# Editing a minibinder against a PemK/MazF family toxin

The target is a type II toxin-antitoxin system PemK/MazF family toxin from Bacillaceae.

Target sequence: MIRMMDIMMFEKRDIVLVPFPFSDKDASKRRPAVILSHNEHYRRYGKYVCAAITSQANSKLRNRYEYKLMDTLSVGLIYADQWVLPNKIFTIEDRLIIKKLGAMSEYDFNQVISMFYEIFF

Starting minibinder: MSEADEFVEEVAKEIPDDNRKEALKEIYKEMKGKLSENGLIIMLEVYRDGSYDDLLDIYNFIRS

This is the structural model for those sequences.
């Protein structure tokens, strides 16, 4: 047994592929997402907090917040135009994450985090 | 009555268990003192689309 049972190796700012659709109920699709939570959160609660990444801006958002990523293909995403949707936040266990695609740029991640603070507070 | 206040009542109506209704209303009261209107709506969507545990996990993250 690995001594640190939580050593499934995803970190804050990682872009990961997950099997989860949100409220659109297309459960068969795989979606990119960014890990928002610090490793300490995972150690304490056993889950990652993530936000969805989409190629479809202005989908059915109740709030009009969206952040267009500056760096996409260079960080492992498939489409040149992709957005983080702050209202598509979710938790996921490490076992359900399919793989790491890359890591979001520090600039984009800081902008995403700033947007979450503006929305929630 | 705010939009979030109306939304929590709509979400609560769909909960058959009284203990779970009360748990939602208690965490809503806690969040209402700390989160914006938009934040409350998003947290209620998290609950509706997932679970009470999903809501708690995200709320703990936001407060950390």
């Amino acid at each position: 047994m690995i001594r640190m049972m939580d050593i499934m190796m995803f970190e804050k700012r990682d872009i990961v592929l997950v099997p989860f659709p949100f409220s659109d109920k297309d459960a068969s699709k795989r979606r990119p997402a960014v890990i928002l939570s610090h490793n300490e959160h995972y150690r304490r609660y056993g889950k990652y907090v993530c936000a969805a990444i989409t190629s479809q801006a202005n989908s059915k958002l109740r709030n009009r917040y969206e952040y267009k990523l500056m760096d996409t293909l260079s960080v492992g995403l498939i489409y040149a135009d992709q957005w983080v949707l702050p209202n598509k936040i979710f938790t996921i266990e490490d076992r359900l994450i399919i793989k790491k695609l890359g890591a979001m740029s520090e600039y984009d991640f800081n902008q995403v985090i700033s947007m979450f603070y503006e929305i929630f507070f | 009555m705010s939009e979030a206040d109306e939304f929590v009542e709509e979400v609560a109506k769909e909960i058959p268990d009284d203990n779970r209704k009360e748990a939602l209303k208690e965490i809503y009261k806690e969040m209402k003192g700390k989160l914006s209107e938009n934040g409350l709506i998003i947290m209620l969507e998290v609950y509706r689309d997932g679970s009470y545990d999903d809501l708690l996990d995200i709320y703990n993250f936001i407060r950390s």

Every structure and binding outcome here is a computed prediction, not a measurement.

## Trial 1: R63I

The starting design is our first reference, the best design so far. R63I replaces an arginine in binder helix 4 that has no steady target contact.

Once R63I is in the sequence, predicted affinity is higher, and this design becomes the reference. The isoleucine makes no steady contact either, while binder E3 loses its salt bridge to target R62 and binder D57 stops packing on target T91. The contacts do not explain the gain.

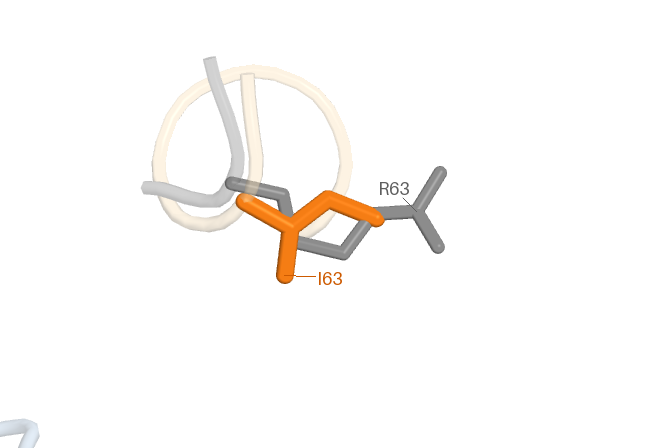
R63I, with no target residue near enough to draw; close-ups show old side chains in gray, new ones in orange and target residues in blue. Only one of the repeated predictions is pictured each time, with dashes for its possible hydrogen bonds; the text counts only contacts that most of the models share.

## Trial 2: K34H, S36T, D57I and N60K

Binder K34, in helix 2, grazes target F121. Loop residue S36 hydrogen-bonds to the backbone of target I119 and F120 and packs on F121. In helix 4, D57 forms a salt bridge with target K47, and N60 brushes target Y45.

Relative to the reference, these edits are predicted to benefit binding, and all are carried forward. I57 trades the salt bridge for packing on target Y45, K47 and T91, and K60 settles against Y45. T36 keeps hydrogen bonds to I119 and F120 and adds packing on F120, while H34 stays peripheral. Broader nonpolar contact may be the reason, though no single edit can take the credit.

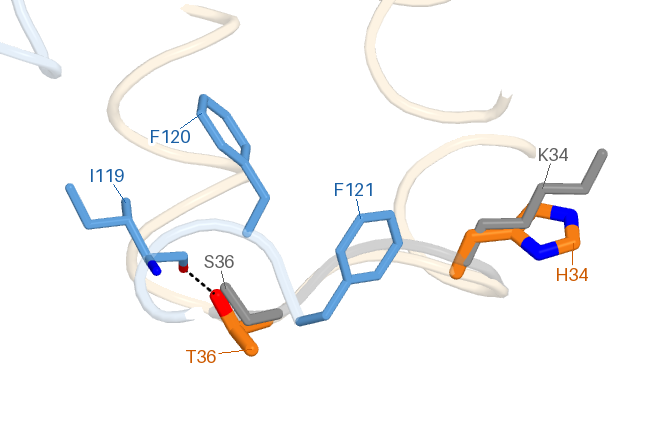
S36T and K34H beside target I119, F120 and F121.

## Trial 3: L35A and F61Y

Binder loop residue L35 packs on target F120 and F121. F61, in helix 4, sits against target L36, S37, V49 and F116.

Were the binder to take on both edits, the predicted result would be a large loss of binding, so the reference stays. A35 only grazes F120. Y61 hydrogen-bonds to the backbone of target L36 and touches H41 but loses F116. Either the shortened loop side chain or a hydroxyl in a largely nonpolar pocket could be responsible.

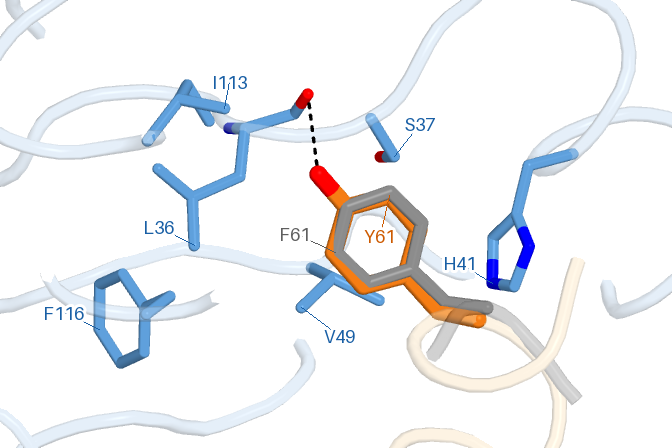
F61Y among target L36, S37, H41, V49, I113 and F116.

## Trial 4: L35M, I42M, K60L and F61L

Binder L35 and F61 hold the contacts just described. I42, in helix 3, packs on target N87, I89 and F120, and K60 lies on target Y45.

Due to these edits, the modelled interaction is severely undermined, and they are dropped. The binder has no reliable placement, so there are no new contacts to read. Reshaping several packing residues together may spoil the fit, even with nonpolar replacements.

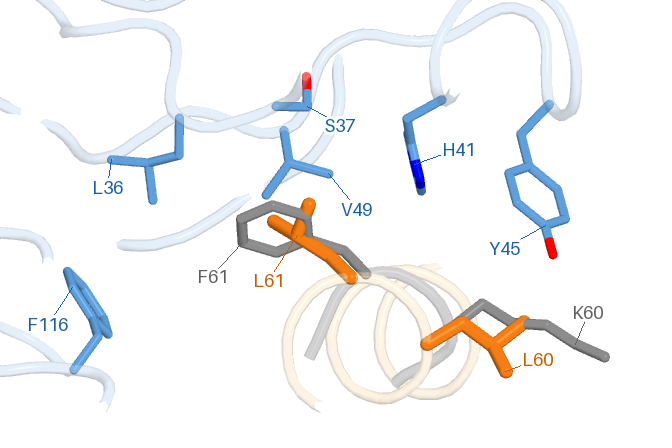
F61L and K60L with target L36, S37, H41, Y45, V49 and F116.

## Trial 5: L35M, M43S, D54T and F61M

Alongside binder L35 and F61, this trial changes M43 in helix 3, which packs on target F120, and D54 in helix 4, which hydrogen-bonds to target T91.

Here's what the combination does: it sharply lowers predicted affinity, leaving the reference in place. Again, no dependable binding position emerges. Serine offers less nonpolar surface and methionine lacks a flat ring, but the cause cannot be isolated.

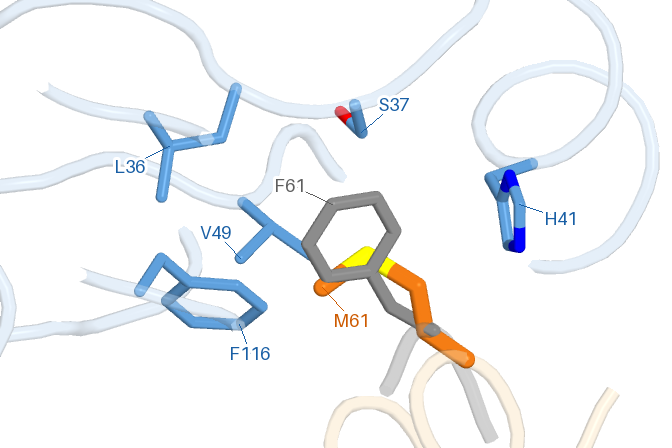
F61M near target L36, S37, H41, V49 and F116.

## Trial 6: M43L and I58V

Binder M43 rests on target F120. I58, in helix 4, packs on target V49, I89, F90 and T91.

The takeaway for this pair is that predicted binding improves, giving a new reference. L43 still packs on F120, while V58 keeps V49 and I89 but releases F90 and T91. A less flexible leucine or a less crowding valine might help, though the contacts alone do not explain the result.

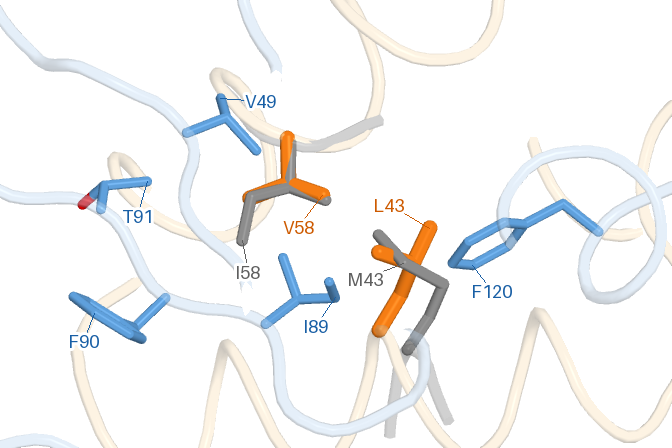
I58V and M43L with target V49, I89, F90, T91 and F120.

## Trial 7: H34E and F61E

Binder H34 lightly touches target F120 and F121. F61 now packs on target L36, S37, H41, V49 and F116.

With both glutamates in the sequence, predicted affinity is far lower, and neither is kept. E34 remains peripheral. E61 hydrogen-bonds to target H38 and H41 but abandons L36, V49 and F116. The new bonds probably cannot repay that lost hydrophobic packing, although E34 may also contribute.

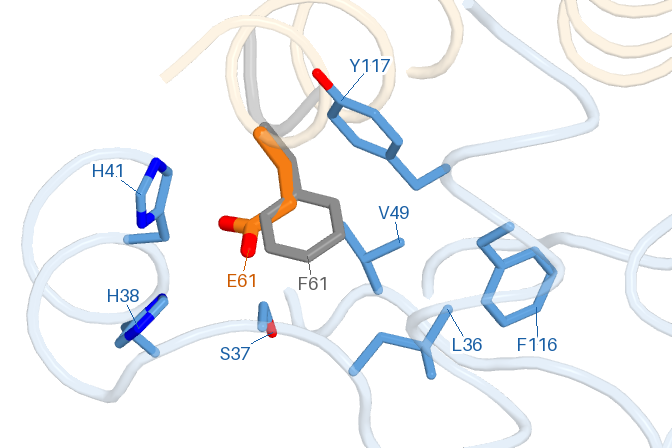
F61E amid target L36, S37, H38, H41, V49, F116 and Y117.

## Trial 8: D18E

Binder D18, in helix 2, has no lasting contact with the target.

D18E is likely about neutral for predicted binding, so the reference stands. Glutamate keeps the charge and also stays clear of the target, which may be why little changes.

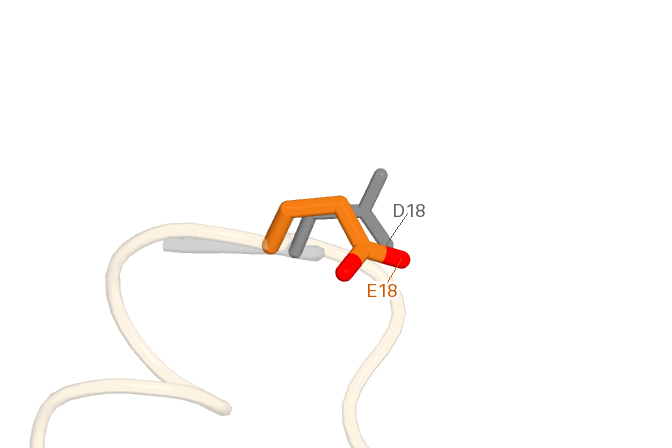
D18E, with no target residue close enough to show.

## Trial 9: E45N

Binder E45 lies in helix 3 without steadily touching the target.

Were the binder to take on E45N, predicted binding would hardly change, and the edit is not adopted. N45 makes no steady contact either, suggesting this charge matters little. Elsewhere, binder N38 gains packing on target Y65, and binder V58 loses target V49.

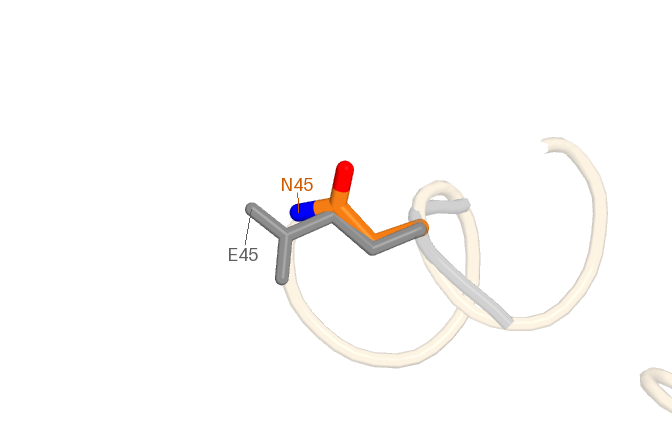
E45N, with no target residue within drawing range.

## Trial 10: S2T

Binder S2 sits in the N-terminal loop and makes no steady target contact.

With S2T, the modelled interaction is essentially undisturbed, and the reference remains. Threonine's extra methyl group apparently finds nothing on the target to pack against.

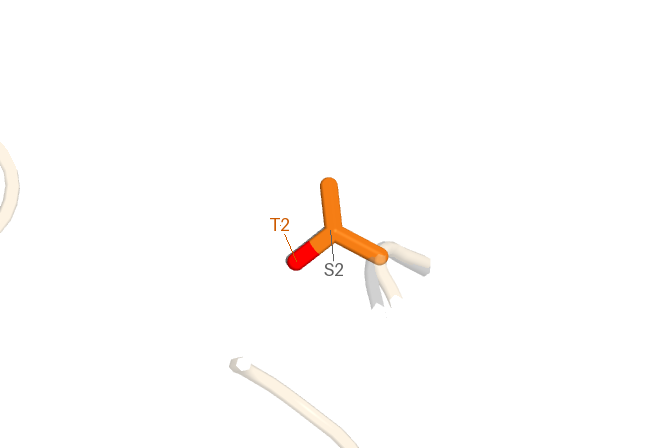
S2T, with no target residue nearby to draw.

## Trial 11: F61L and I62M

Binder F61 occupies the pocket around target L36, V49 and F116. Its helix 4 neighbor I62 packs on target F116, F120 and F121.

Here's what this pair does: it lowers predicted affinity, so it is set aside. L61 and M62 keep their other partners, but both lose F116, and binder I63 picks up target F121. Shape, as well as hydrophobicity, seems to matter here.

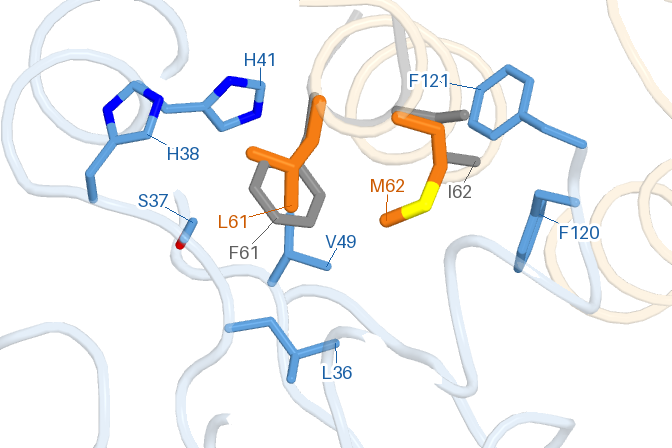
F61L and I62M with target L36, S37, H38, H41, V49, F120 and F121.

## Trial 12: A12L

Binder A12, in helix 1, does not steadily contact the target.

The takeaway for A12L is that predicted binding holds about steady, and the reference is retained. Leucine does not engage the target either, so its added bulk presumably goes unused.

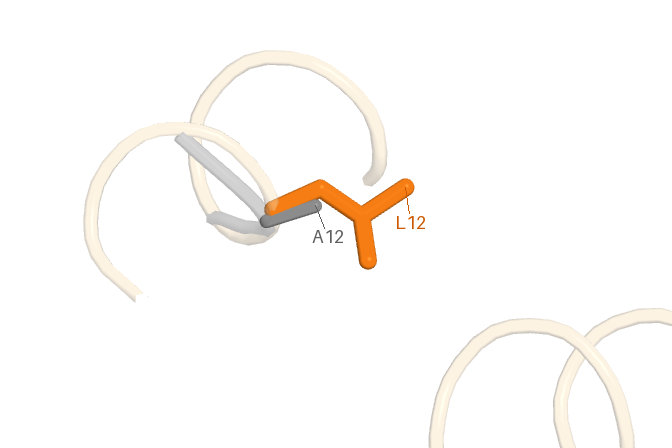
A12L, with no target residue close enough to appear.

## Trial 13: N38D and F61W

Binder N38, in helix 3, hydrogen-bonds to target Y65. F61 packs on target L36, S37, H41, V49 and F116.

Once both edits are in, predicted affinity is about unchanged, and neither is carried forward. W61 keeps the phenylalanine's partners and reaches target I89 and I113. D38 loses the Y65 bond, and binder V58 and I62 lose target V49 and F116, respectively. The pocket seems to accept a larger ring, though gains and losses may be cancelling.

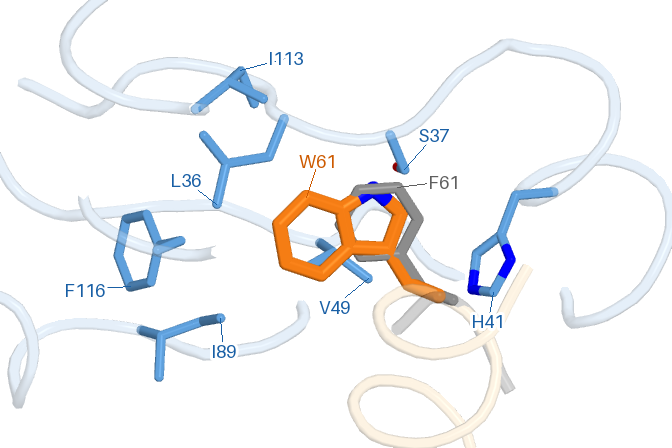
F61W among target L36, S37, H41, V49, I89, I113 and F116.

## Trial 14: F61R

This time binder F61 changes alone, in its pocket against target L36, S37, H41, V49 and F116.

F61R is predicted to be strongly detrimental relative to the reference and is discarded. Arginine hydrogen-bonds to the backbone of target L36 but loses H41 and F116, while binder V46 loses target I89. Burying a charge in place of an aromatic ring is probably costly, consistent with the glutamate in trial 7.

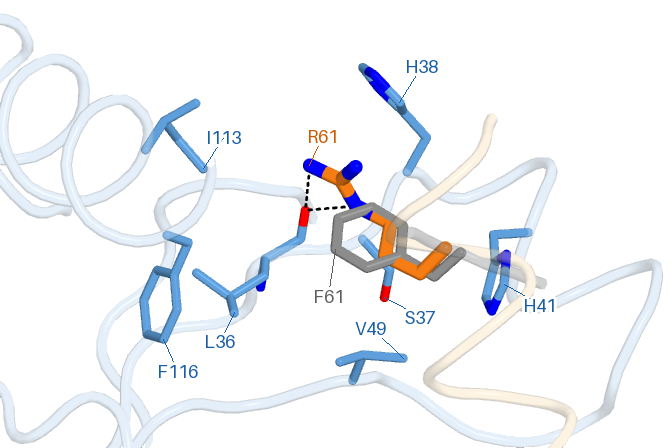
F61R with target L36, S37, H38, H41, V49, I113 and F116.

## Trial 15: G39K and I62Y

Binder G39, in helix 3, just brushes target I119 and F120. I62 nestles against target F116, F120 and F121.

Were the binder to take on this pair, a large loss of binding would be expected, so the reference holds. The variant cannot be placed on the target with confidence. Both replacements are bulkier, and either might crowd the area around target F120.

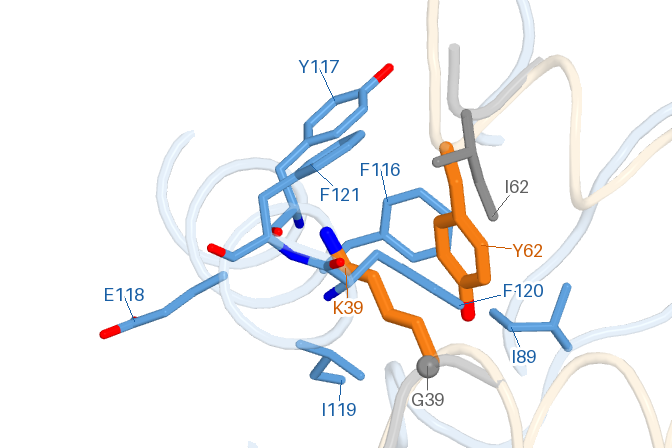
I62Y and G39K laid onto the earlier design's pose, beside target I89 and F116 through F121.

## Trial 16: N38W and I57M

Binder N38 hydrogen-bonds to target Y65. I57 packs on target H41, Y45, K47 and T91, with a backbone hydrogen bond to H41.

Due to these edits, the modelled interaction is greatly weakened, and both are dropped. W38 packs on target R64, Y65 and I119 without the hydrogen bond. M57 keeps its packing partners but loses the H41 bond, while binder V58 and K60 lose target V49 and Y45, respectively. Either edit may be nudging helix 4 out of position.

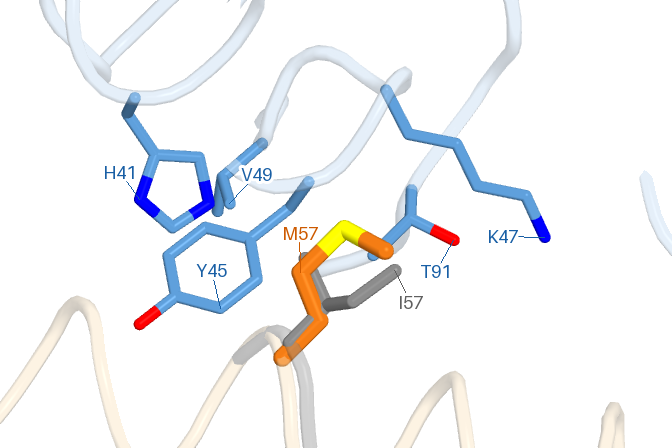
I57M against target H41, Y45, K47, V49 and T91.

## Trial 17: I57V and I62T

Binder I57 lies on target H41, Y45, K47 and T91, and I62 on target F116, F120 and F121.

Here's what these edits do: they lower predicted affinity sharply, and the reference is kept. V57 loses target K47, T62 loses target F116, and binder V58 loses target V49. Shortening both side chains, and making one polar, probably loosens the packing of helix 4.

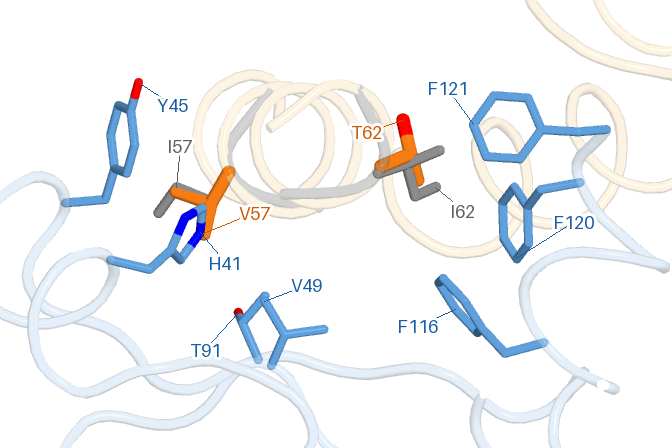
I57V and I62T with target H41, Y45, V49, T91, F116, F120 and F121.

## The best design

The design from trial 6 is best overall, carrying K34H, S36T, M43L, D57I, I58V, N60K and R63I. It is predicted to bind far better than the start, with a confidently modelled interface.

Final sequence: MSEADEFVEEVAKEIPDDNRKEALKEIYKEMKGHLTENGLIILLEVYRDGSYDDLLIVYKFIIS

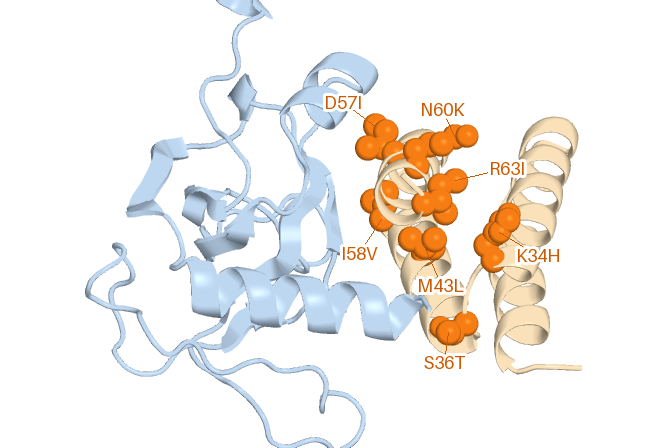
The final complex, with the target pale blue, the binder pale orange and side chains that differ from the start as orange spheres.

## What this target wants from a binder

The predictions favor a large, nonpolar aromatic ring at binder position 61, against target L36, V49 and F116. Phenylalanine fits, and tryptophan appears tolerated alongside N38D. Arginine alone is strongly disfavored. Tyrosine, glutamate, leucine and methionine also appear only in poorer designs, though always with other edits.

Around target F120, the predictions favor aliphatic side chains at binder L35, I42, L43 and I62, with T36 hydrogen-bonding to the target backbone. Along helix 4, they favor I57 and K60 on target Y45, and compact V58 on target V49 and I89. Binder D54 pairs with target K47 and T91, and binder N38 with target Y65. Isoleucine at binder position 63 helps for reasons the contacts do not reveal.

The predictions argue against charge at binder position 61 and, more tentatively, against shrinking L35, enlarging G39 or replacing I57 or I62. The edits tried at binder positions 2, 12, 18 and 45 make little predicted difference.